# A minibinder against a Kurthia DUF402 domain-containing protein

Target, a DUF402 domain-containing protein from Kurthia (possibly one domain of it): MKLPPGITGFFDGSASFQMVDSKKFRSICYEVSMHPAIKLLTIQEATYPVNYMCAKFVFYNEPIQVVMNAYYPLFTTTVIAEDGHFVFCDLPEEFCLFEQHYQCITVEDLERMIEEHYLEQLSEVEREQVAFWKPERLGEVIFNAWD

Starting 94-residue minibinder: GESATDRFIRYMRRLWREGKQEESTEFLAALAEHIEDPEDRARYQRVVRVYSQVRQEDISEAFFQMRKLKKILENGDLAAAGERLLEEIAREAQ

The predicted pose of the binder on its target:
């Protein structure tokens, strides 16, 4: 899987980038929360320094969140470890409505170690961020909070 | 093995749990002048400012900011004096 340019949220200033529709994302979150096992807690917009939208839910009494890249319609489900990092989870069937509108990245792909061929299409400014932050897993590039 | 930066950040986490956010902010801020690259130093200082504003009940947010600071300290050319200061602070925790 090769990461497309702009997925990190860093742009060289000459590029024009379109954000994923946050109103649609919110609408889908509310619809999914109609399931009796799912309670929507909050929806957080993609604002600097974060490159993703985040919807937080309670699912069968356990916290879970849906994260969606702000620039490409790519999402996954996560839980937050005590130290604040994402633990990627398989998409529960009860959340399948998201998959009708967006592409779910598998845990297998998100957990891949960073290799150059994944980064080939990134812009120079994005590759500079990767060189500085030294992410270990592909998911850390797709969903980041880099300054 | 565990680096001096790992031990330092573990101490900052302990200070947070003890309600000593202001003390941890002072230790974190003191390292900024030892980051040689001005761009990295500015990045570090912005994150320290965000960290200093985190509410006490938001432990996940505080620890997330500490992870960013740790990465900057590890990746952003800390001068030898900064390494010594970091080790001194981490040693005092024991």

The site ran from target F132 and W133, on a helix, past the loop residues A145 and D147 to a stretch of strand and loop from I80 to H85. From the binder's helix 3, D40 lay against target F132, and R43 against F132, W133 and D147. On helix 4, binder K68, K71, I72 and N75 gathered around the same aromatic pair, while F64 and R67 faced target D83 to H85.

All structures and binding effects here came from calculation, with nothing measured in a lab. Each variant was compared with its parent, the best design up to that point.

## Helices 3 and 4 and their surroundings

R43I/V47K was predicted to bind much more weakly than the starting design. Binder R43 had lain across target F132 and W133 and hydrogen-bonded to the D147 backbone, whereas V47 only grazed D147. Isoleucine lacks arginine's reach and hydrogen-bond donors, which may have mattered, but the variant could not be placed reliably on the target. The starting design remained the parent.

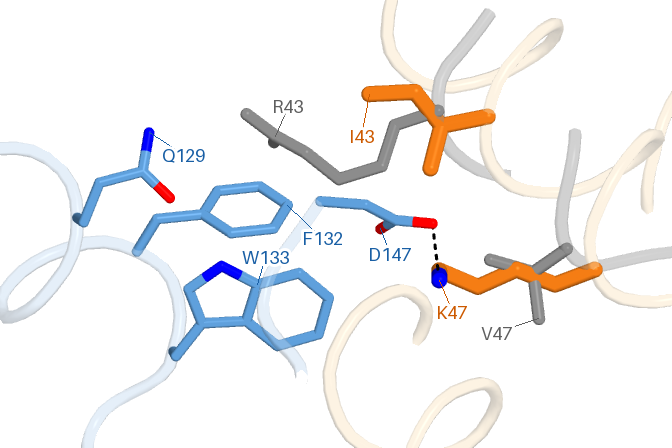
R43I/V47K near target Q129, F132, W133 and D147, with old side chains in gray, new ones in orange and target residues in blue. Here and below, any dashes link polar atoms that lie close in one sampled model; the text counts only contacts that most of the models share.

With D40E/F64W, the modelled interface deteriorated. Binder E40 still rested on target F132, while W64 kept the contact with G84 but traded A145 for H85. The larger ring may have fitted less comfortably there, and the pair was dropped.

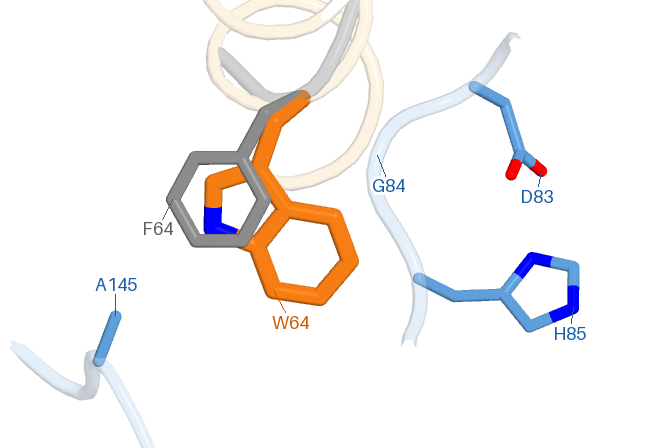
F64W beside target D83, G84, H85 and A145.

Q21Y/F63A/L78M was expected to be a much stronger binder and became the parent. Binder positions 21 and 78 had no lasting target contact before or after, and A63, like F63, only skimmed the region around target E82. The gains came nearby: binder E61 formed a salt bridge with target K56, F64 reached F86, and K68 packed against A145. Removing a bulky ring may have let helix 4 settle, though no mutation was tested alone.

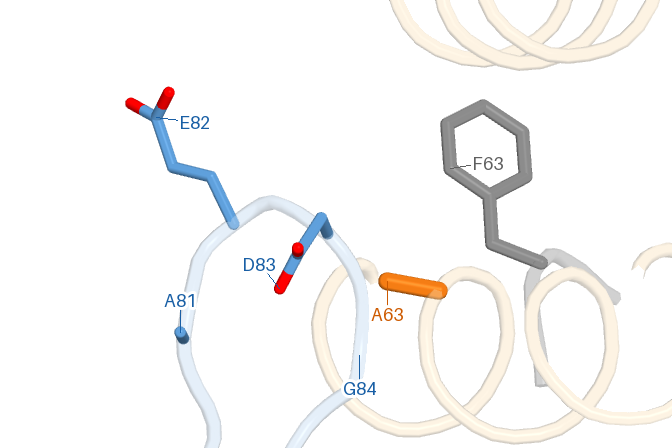
F63A next to target A81, E82, D83 and G84.

The modelled interface improved with F27Y/V47T/A80P, and all three were carried forward. Binder residues 27 and 80 stayed off the target, and T47 brushed D147 as valine had. Binder K68 shifted its packing from target A145 to W133, and K71 lost a hydrogen bond to the K134 backbone. These small rearrangements offered no clear explanation.

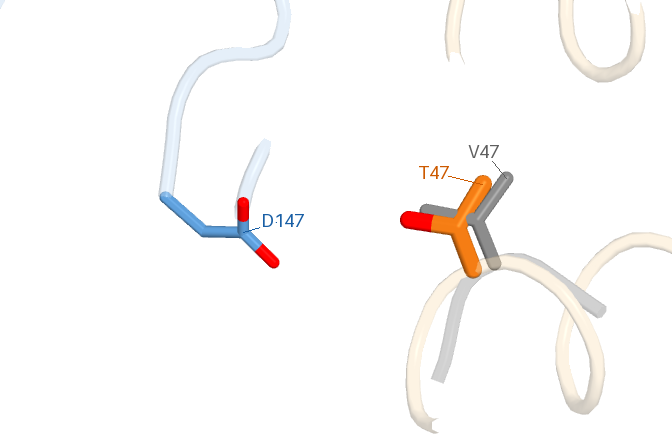
V47T near target D147.

## The acidic residues and target K56

D40N/E61Y/R67S was predicted to bind more weakly and was set aside. Binder R67 had formed salt bridges with target D83 and E140 while lying against G84 and H85; the short, neutral serine kept only G84. Y61 gave up the salt bridge to target K56, and N40 stayed on F132. The lost charge pairs were a plausible cost, despite new packing from binder V50 on target Y48 and P49.

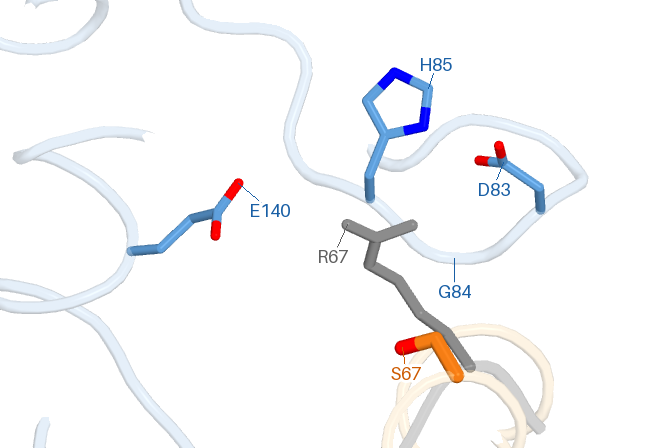
R67S with target D83, G84, H85 and E140.

R46I/S60A/E61D was also expected to be a weaker binder, leaving the parent in place. Binder D61 preserved the salt bridge to target K56, and A60 still touched I80. The clearest change was at binder position 46, where a salt bridge to target D147 gave way to packing on Y48, apparently a poor exchange.

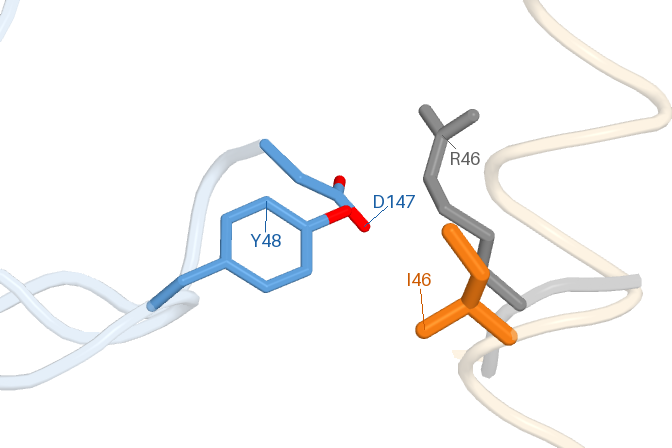
R46I with target Y48 and D147.

## Around target W133 and D147

The modelled interface deteriorated sharply with D40V/K68M/I72R, which was discarded. Binder K68 had packed on target W133, hydrogen-bonded to the A145 backbone and paired with D147. Methionine, similar in length but uncharged, merely rested on A145. R72 took over those polar contacts, but binder K71 lost its bonds to target E140 and the W133 backbone, and V40 hardly reached F132. Supplying the charge from another position seemed not to preserve the surrounding network.

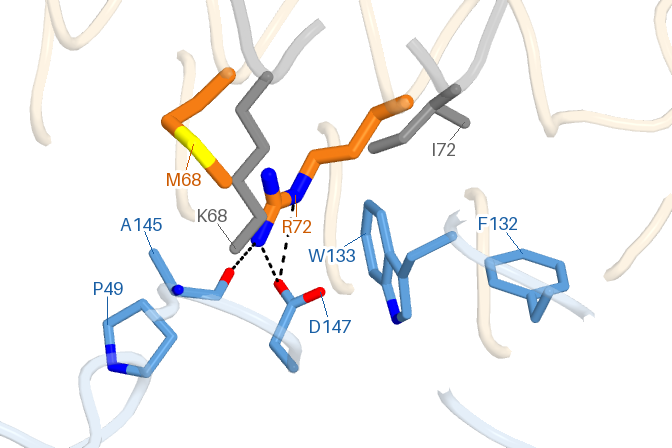
I72R and K68M among target P49, F132, W133, A145 and D147.

R46K/T47W was predicted to bind far more weakly and was not kept. Binder K46 retained the salt bridge to target D147, and W47 added packing on P49 and D147 plus a hydrogen bond to D147. However, binder K68 lost its own bridge to D147, and K71 exchanged its bonds to target W133 and E140 for one to the K134 backbone. The large indole may have crowded the lysines out of position.

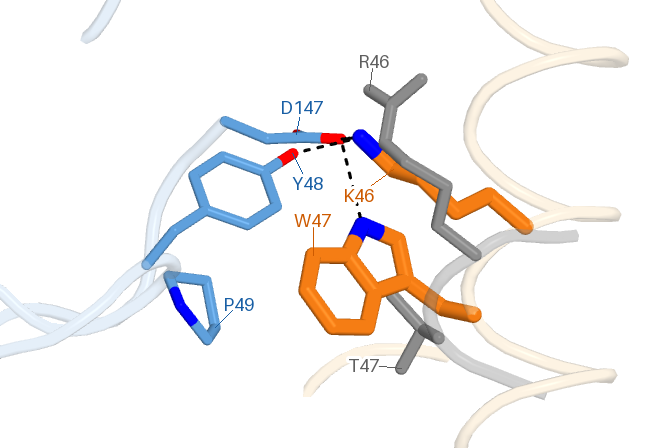
R46K/T47W beside target Y48, P49 and D147.

D58S/S60A/K68L was expected to be a much weaker binder, so the parent stood. Binder S58 lost the salt bridge to target K56, and A60 came away from I80. L68 still packed on target W133 but had no amine to offer A145 or D147. The binder shifted, bringing its Y44 onto target F132 and separating its R67 from D83, which suggested that the lost contacts had helped hold its orientation.

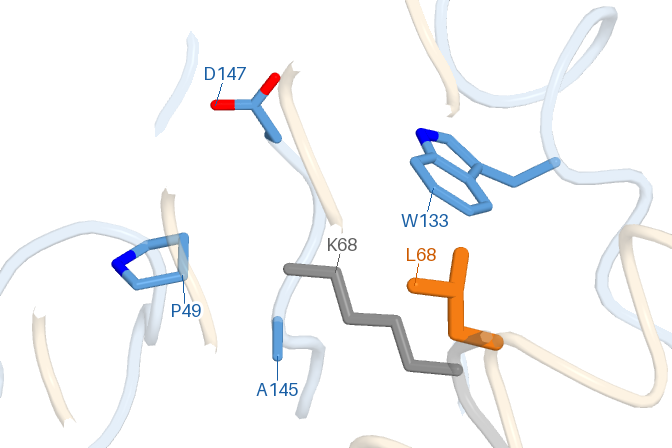
K68L with target P49, W133, A145 and D147.

With K71W/N75Y, the modelled interface deteriorated severely, and the parent was retained. Binder K71 and N75 had hydrogen-bonded to the backbones of target W133 and F132, respectively, while packing on those residues; K71 also paired with E140. Large rings probably could not reproduce that polar fit, although no dependable binding mode emerged to show it.

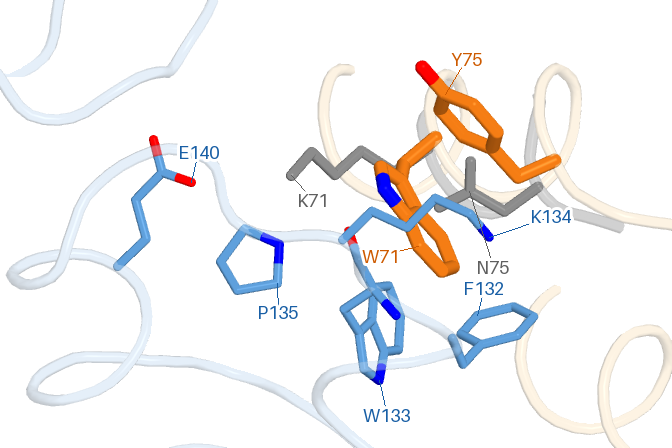
K71W/N75Y laid onto the parent's pose, near target F132, W133, K134, P135 and E140.

R43K/A63M/I72E was predicted to bind more weakly and went no further. Binder K43 and E72 kept their predecessors' packing partners, and M63 reached target E82. Yet the salt bridges from binder K68 to target D147 and from K71 to E140 disappeared. A new negative charge beside these lysines may have competed for them.

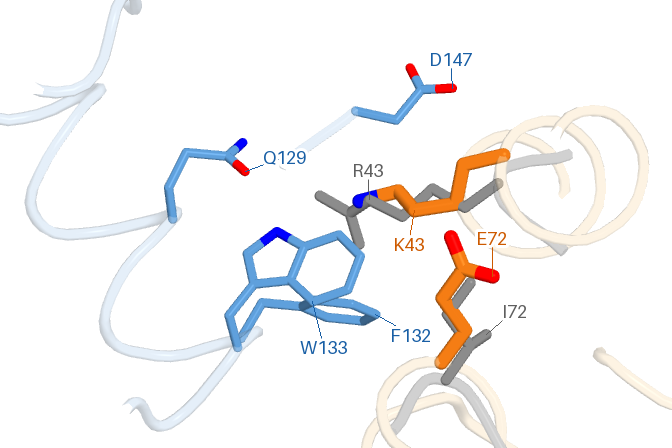
R43K and I72E near target Q129, F132, W133 and D147.

## Along helix 4 and its flanks

F64N/K71L/N75D was expected to be a far weaker binder and was dropped. It removed the binder ring that lay on target F86 and A145, along with the hydrogen-bond donors at binder positions 71 and 75. Neither leucine nor a charged aspartate can donate to a backbone carbonyl through its side chain. With the binder's placement uncertain, that explanation remained tentative.

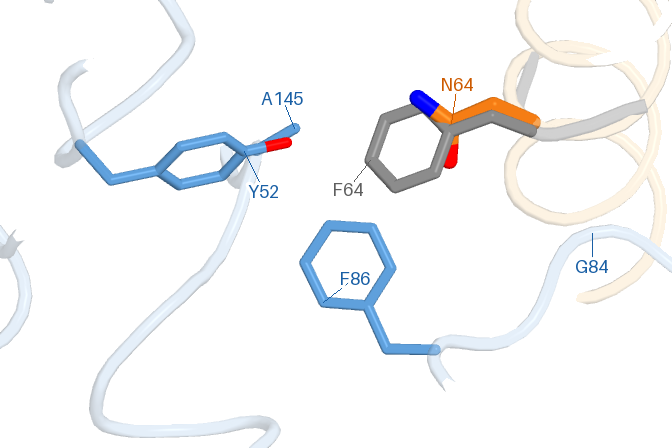
F64N laid onto the parent's pose, beside target Y52, G84, F86 and A145.

D58G/E61Y/F64Y made the modelled interface deteriorate markedly, and the parent was unchanged. Binder Y64 packed on target F86 and A145 as phenylalanine had, but both acidic partners of target K56 were gone. Binder K71 also lost its hydrogen bond to the target W133 backbone. These polar losses could account for the result, as could added flexibility from glycine in the loop.

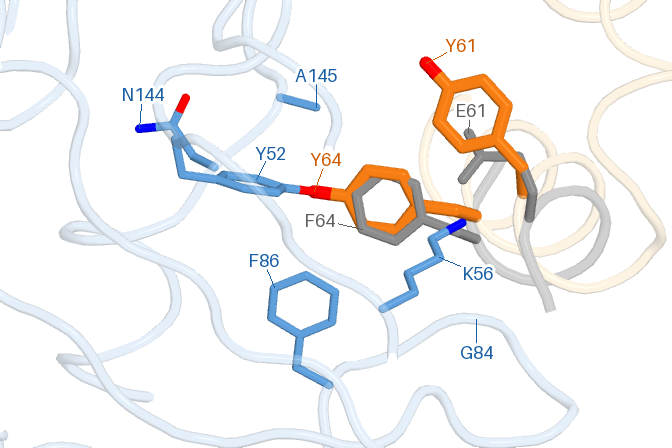
F64Y and E61Y with target Y52, K56, G84, F86, N144 and A145.

Weaker binding was predicted for D58N/N75P, which was also left behind. Binder N58 no longer paired with target K56, and E61 let go of it too. P75 lost the hydrogen bond to the target F132 backbone and most of the packing there. Proline also tends to disrupt helices, so either mutation could have contributed.

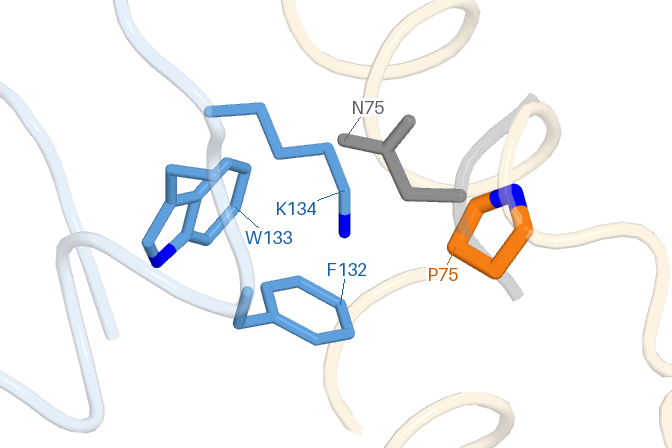
N75P beside target F132, W133 and K134.

R46F/A63V/R67Q was expected to be a much weaker binder and was not adopted. Binder R46 and R67 had paired with target D147, D83 and E140. Without them the binder docked differently: F46 lay on a largely hydrophobic patch including target F59, I64 and V79, while V63 and Q67 made no lasting contact. The arginines may have helped select the original site.

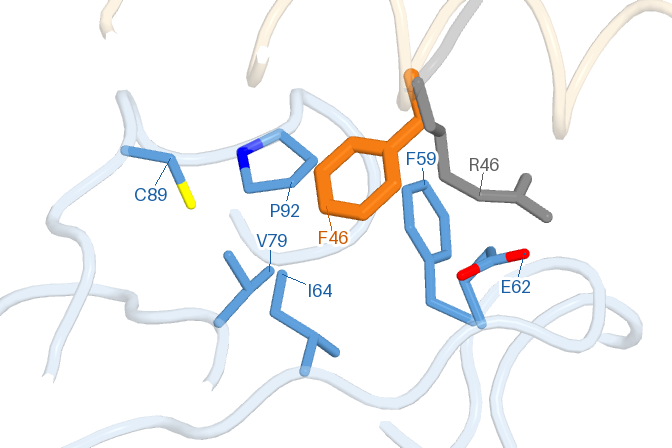
R46F with the parent laid onto the new pose, among target F59, E62, I64, V79, C89 and P92.

R43L/F64M/K68I was predicted to bind much more weakly, and the parent again stood. Binder R43 and K68 had both touched target W133 and D147, and F64 had rested on F86 and A145. No reliable bound arrangement was found. Branched hydrocarbons probably suited this aromatic and acidic surface less well than long, positively charged side chains.

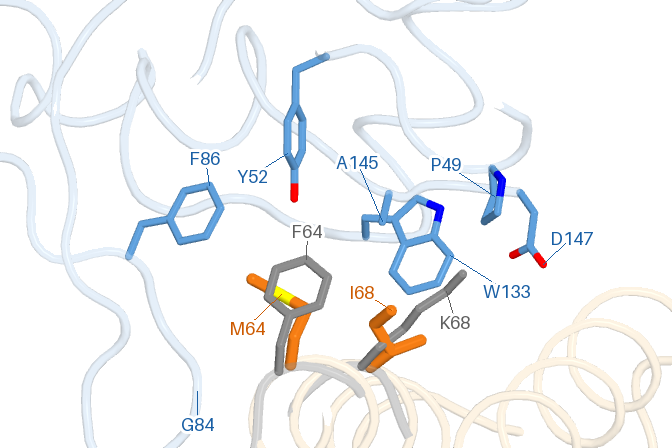
F64M and K68I laid onto the parent's pose, near target P49, Y52, G84, F86, W133, A145 and D147.

With S60D/F64T, the modelled interface improved, making this the new parent. Binder D60 stayed on target I80, while T64 gave up F86 and A145 and only grazed I80 and G84. Binder I72 gained packing on target F132, and E61 lost its bridge to K56. Evidently neither that bridge nor the ring at 64 was essential here, though the contacts did not reveal which mutation helped.

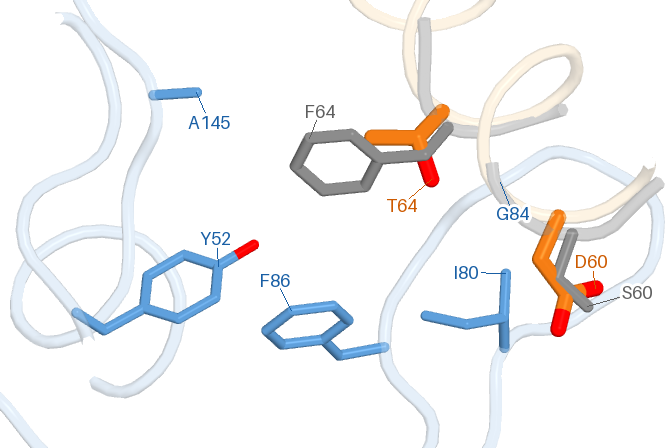
F64T and S60D with target Y52, I80, G84, F86 and A145.

D60I/A63S/R67Y was expected to be a weaker binder than that new parent and was not kept. Binder I60 remained on target I80, and S63 gained a hydrogen bond to the E82 backbone. Y67 packed along target D83 to H85 but could not keep the salt bridge to D83. Binder R13 and K71 also lost hydrogen bonds to the target backbone. Those losses apparently outweighed renewed salt bridges from binder R17 to target E82 and from E61 to K56.

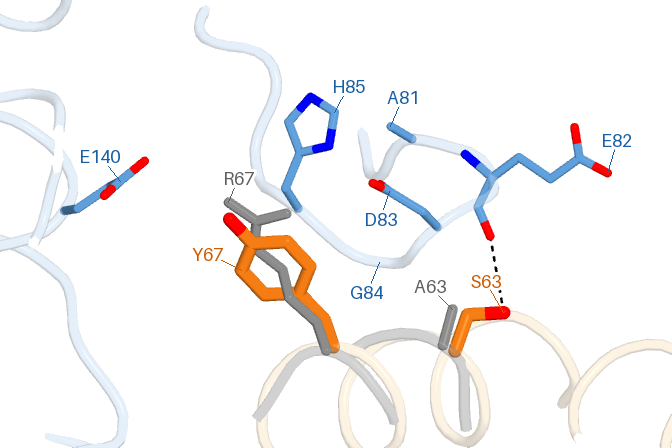
R67Y and A63S beside target A81, E82, D83, G84, H85 and E140.

## The whole interface

The best design carried Q21Y/F27Y/V47T/S60D/F63A/F64T/L78M/A80P. It was predicted to bind much more tightly than the starting design, with a confidently modelled interface.

Final sequence: GESATDRFIRYMRRLWREGKYEESTEYLAALAEHIEDPEDRARYQRTVRVYSQVRQEDIDEAATQMRKLKKILENGDMAPAGERLLEEIAREAQ

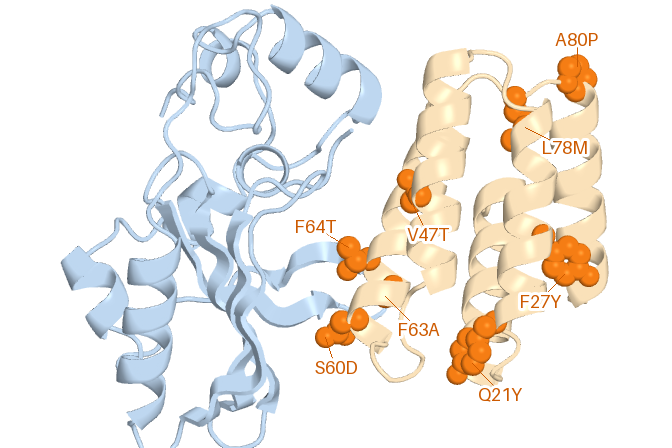
The final complex, with the target in pale blue, the binder in pale orange and side chains that differ from the start as orange spheres.

Since mutations always came in groups, preferences at single positions remained inferences. The predictions favored covering target F132 and W133 with binder D40, R43, I72 and the aliphatic stems of K68 and K71, with donors at K71 and N75 bonding to the target backbone. They also favored long, positive side chains facing the target's acids: R46 and K68 at D147, and R67 at D83, where R13 added a backbone hydrogen bond. Small side chains at binder positions 47, 63 and 64 fitted the best design, alongside D60 on target I80.

The predictions disfavored replacing those arginines and lysines with neutral residues, putting a charge at binder position 72, introducing proline at 75, and placing large rings at 47, 71 or 75. Extra hydrophobic packing generally did not make up for disturbing the polar contacts around target W133, D147 and D83.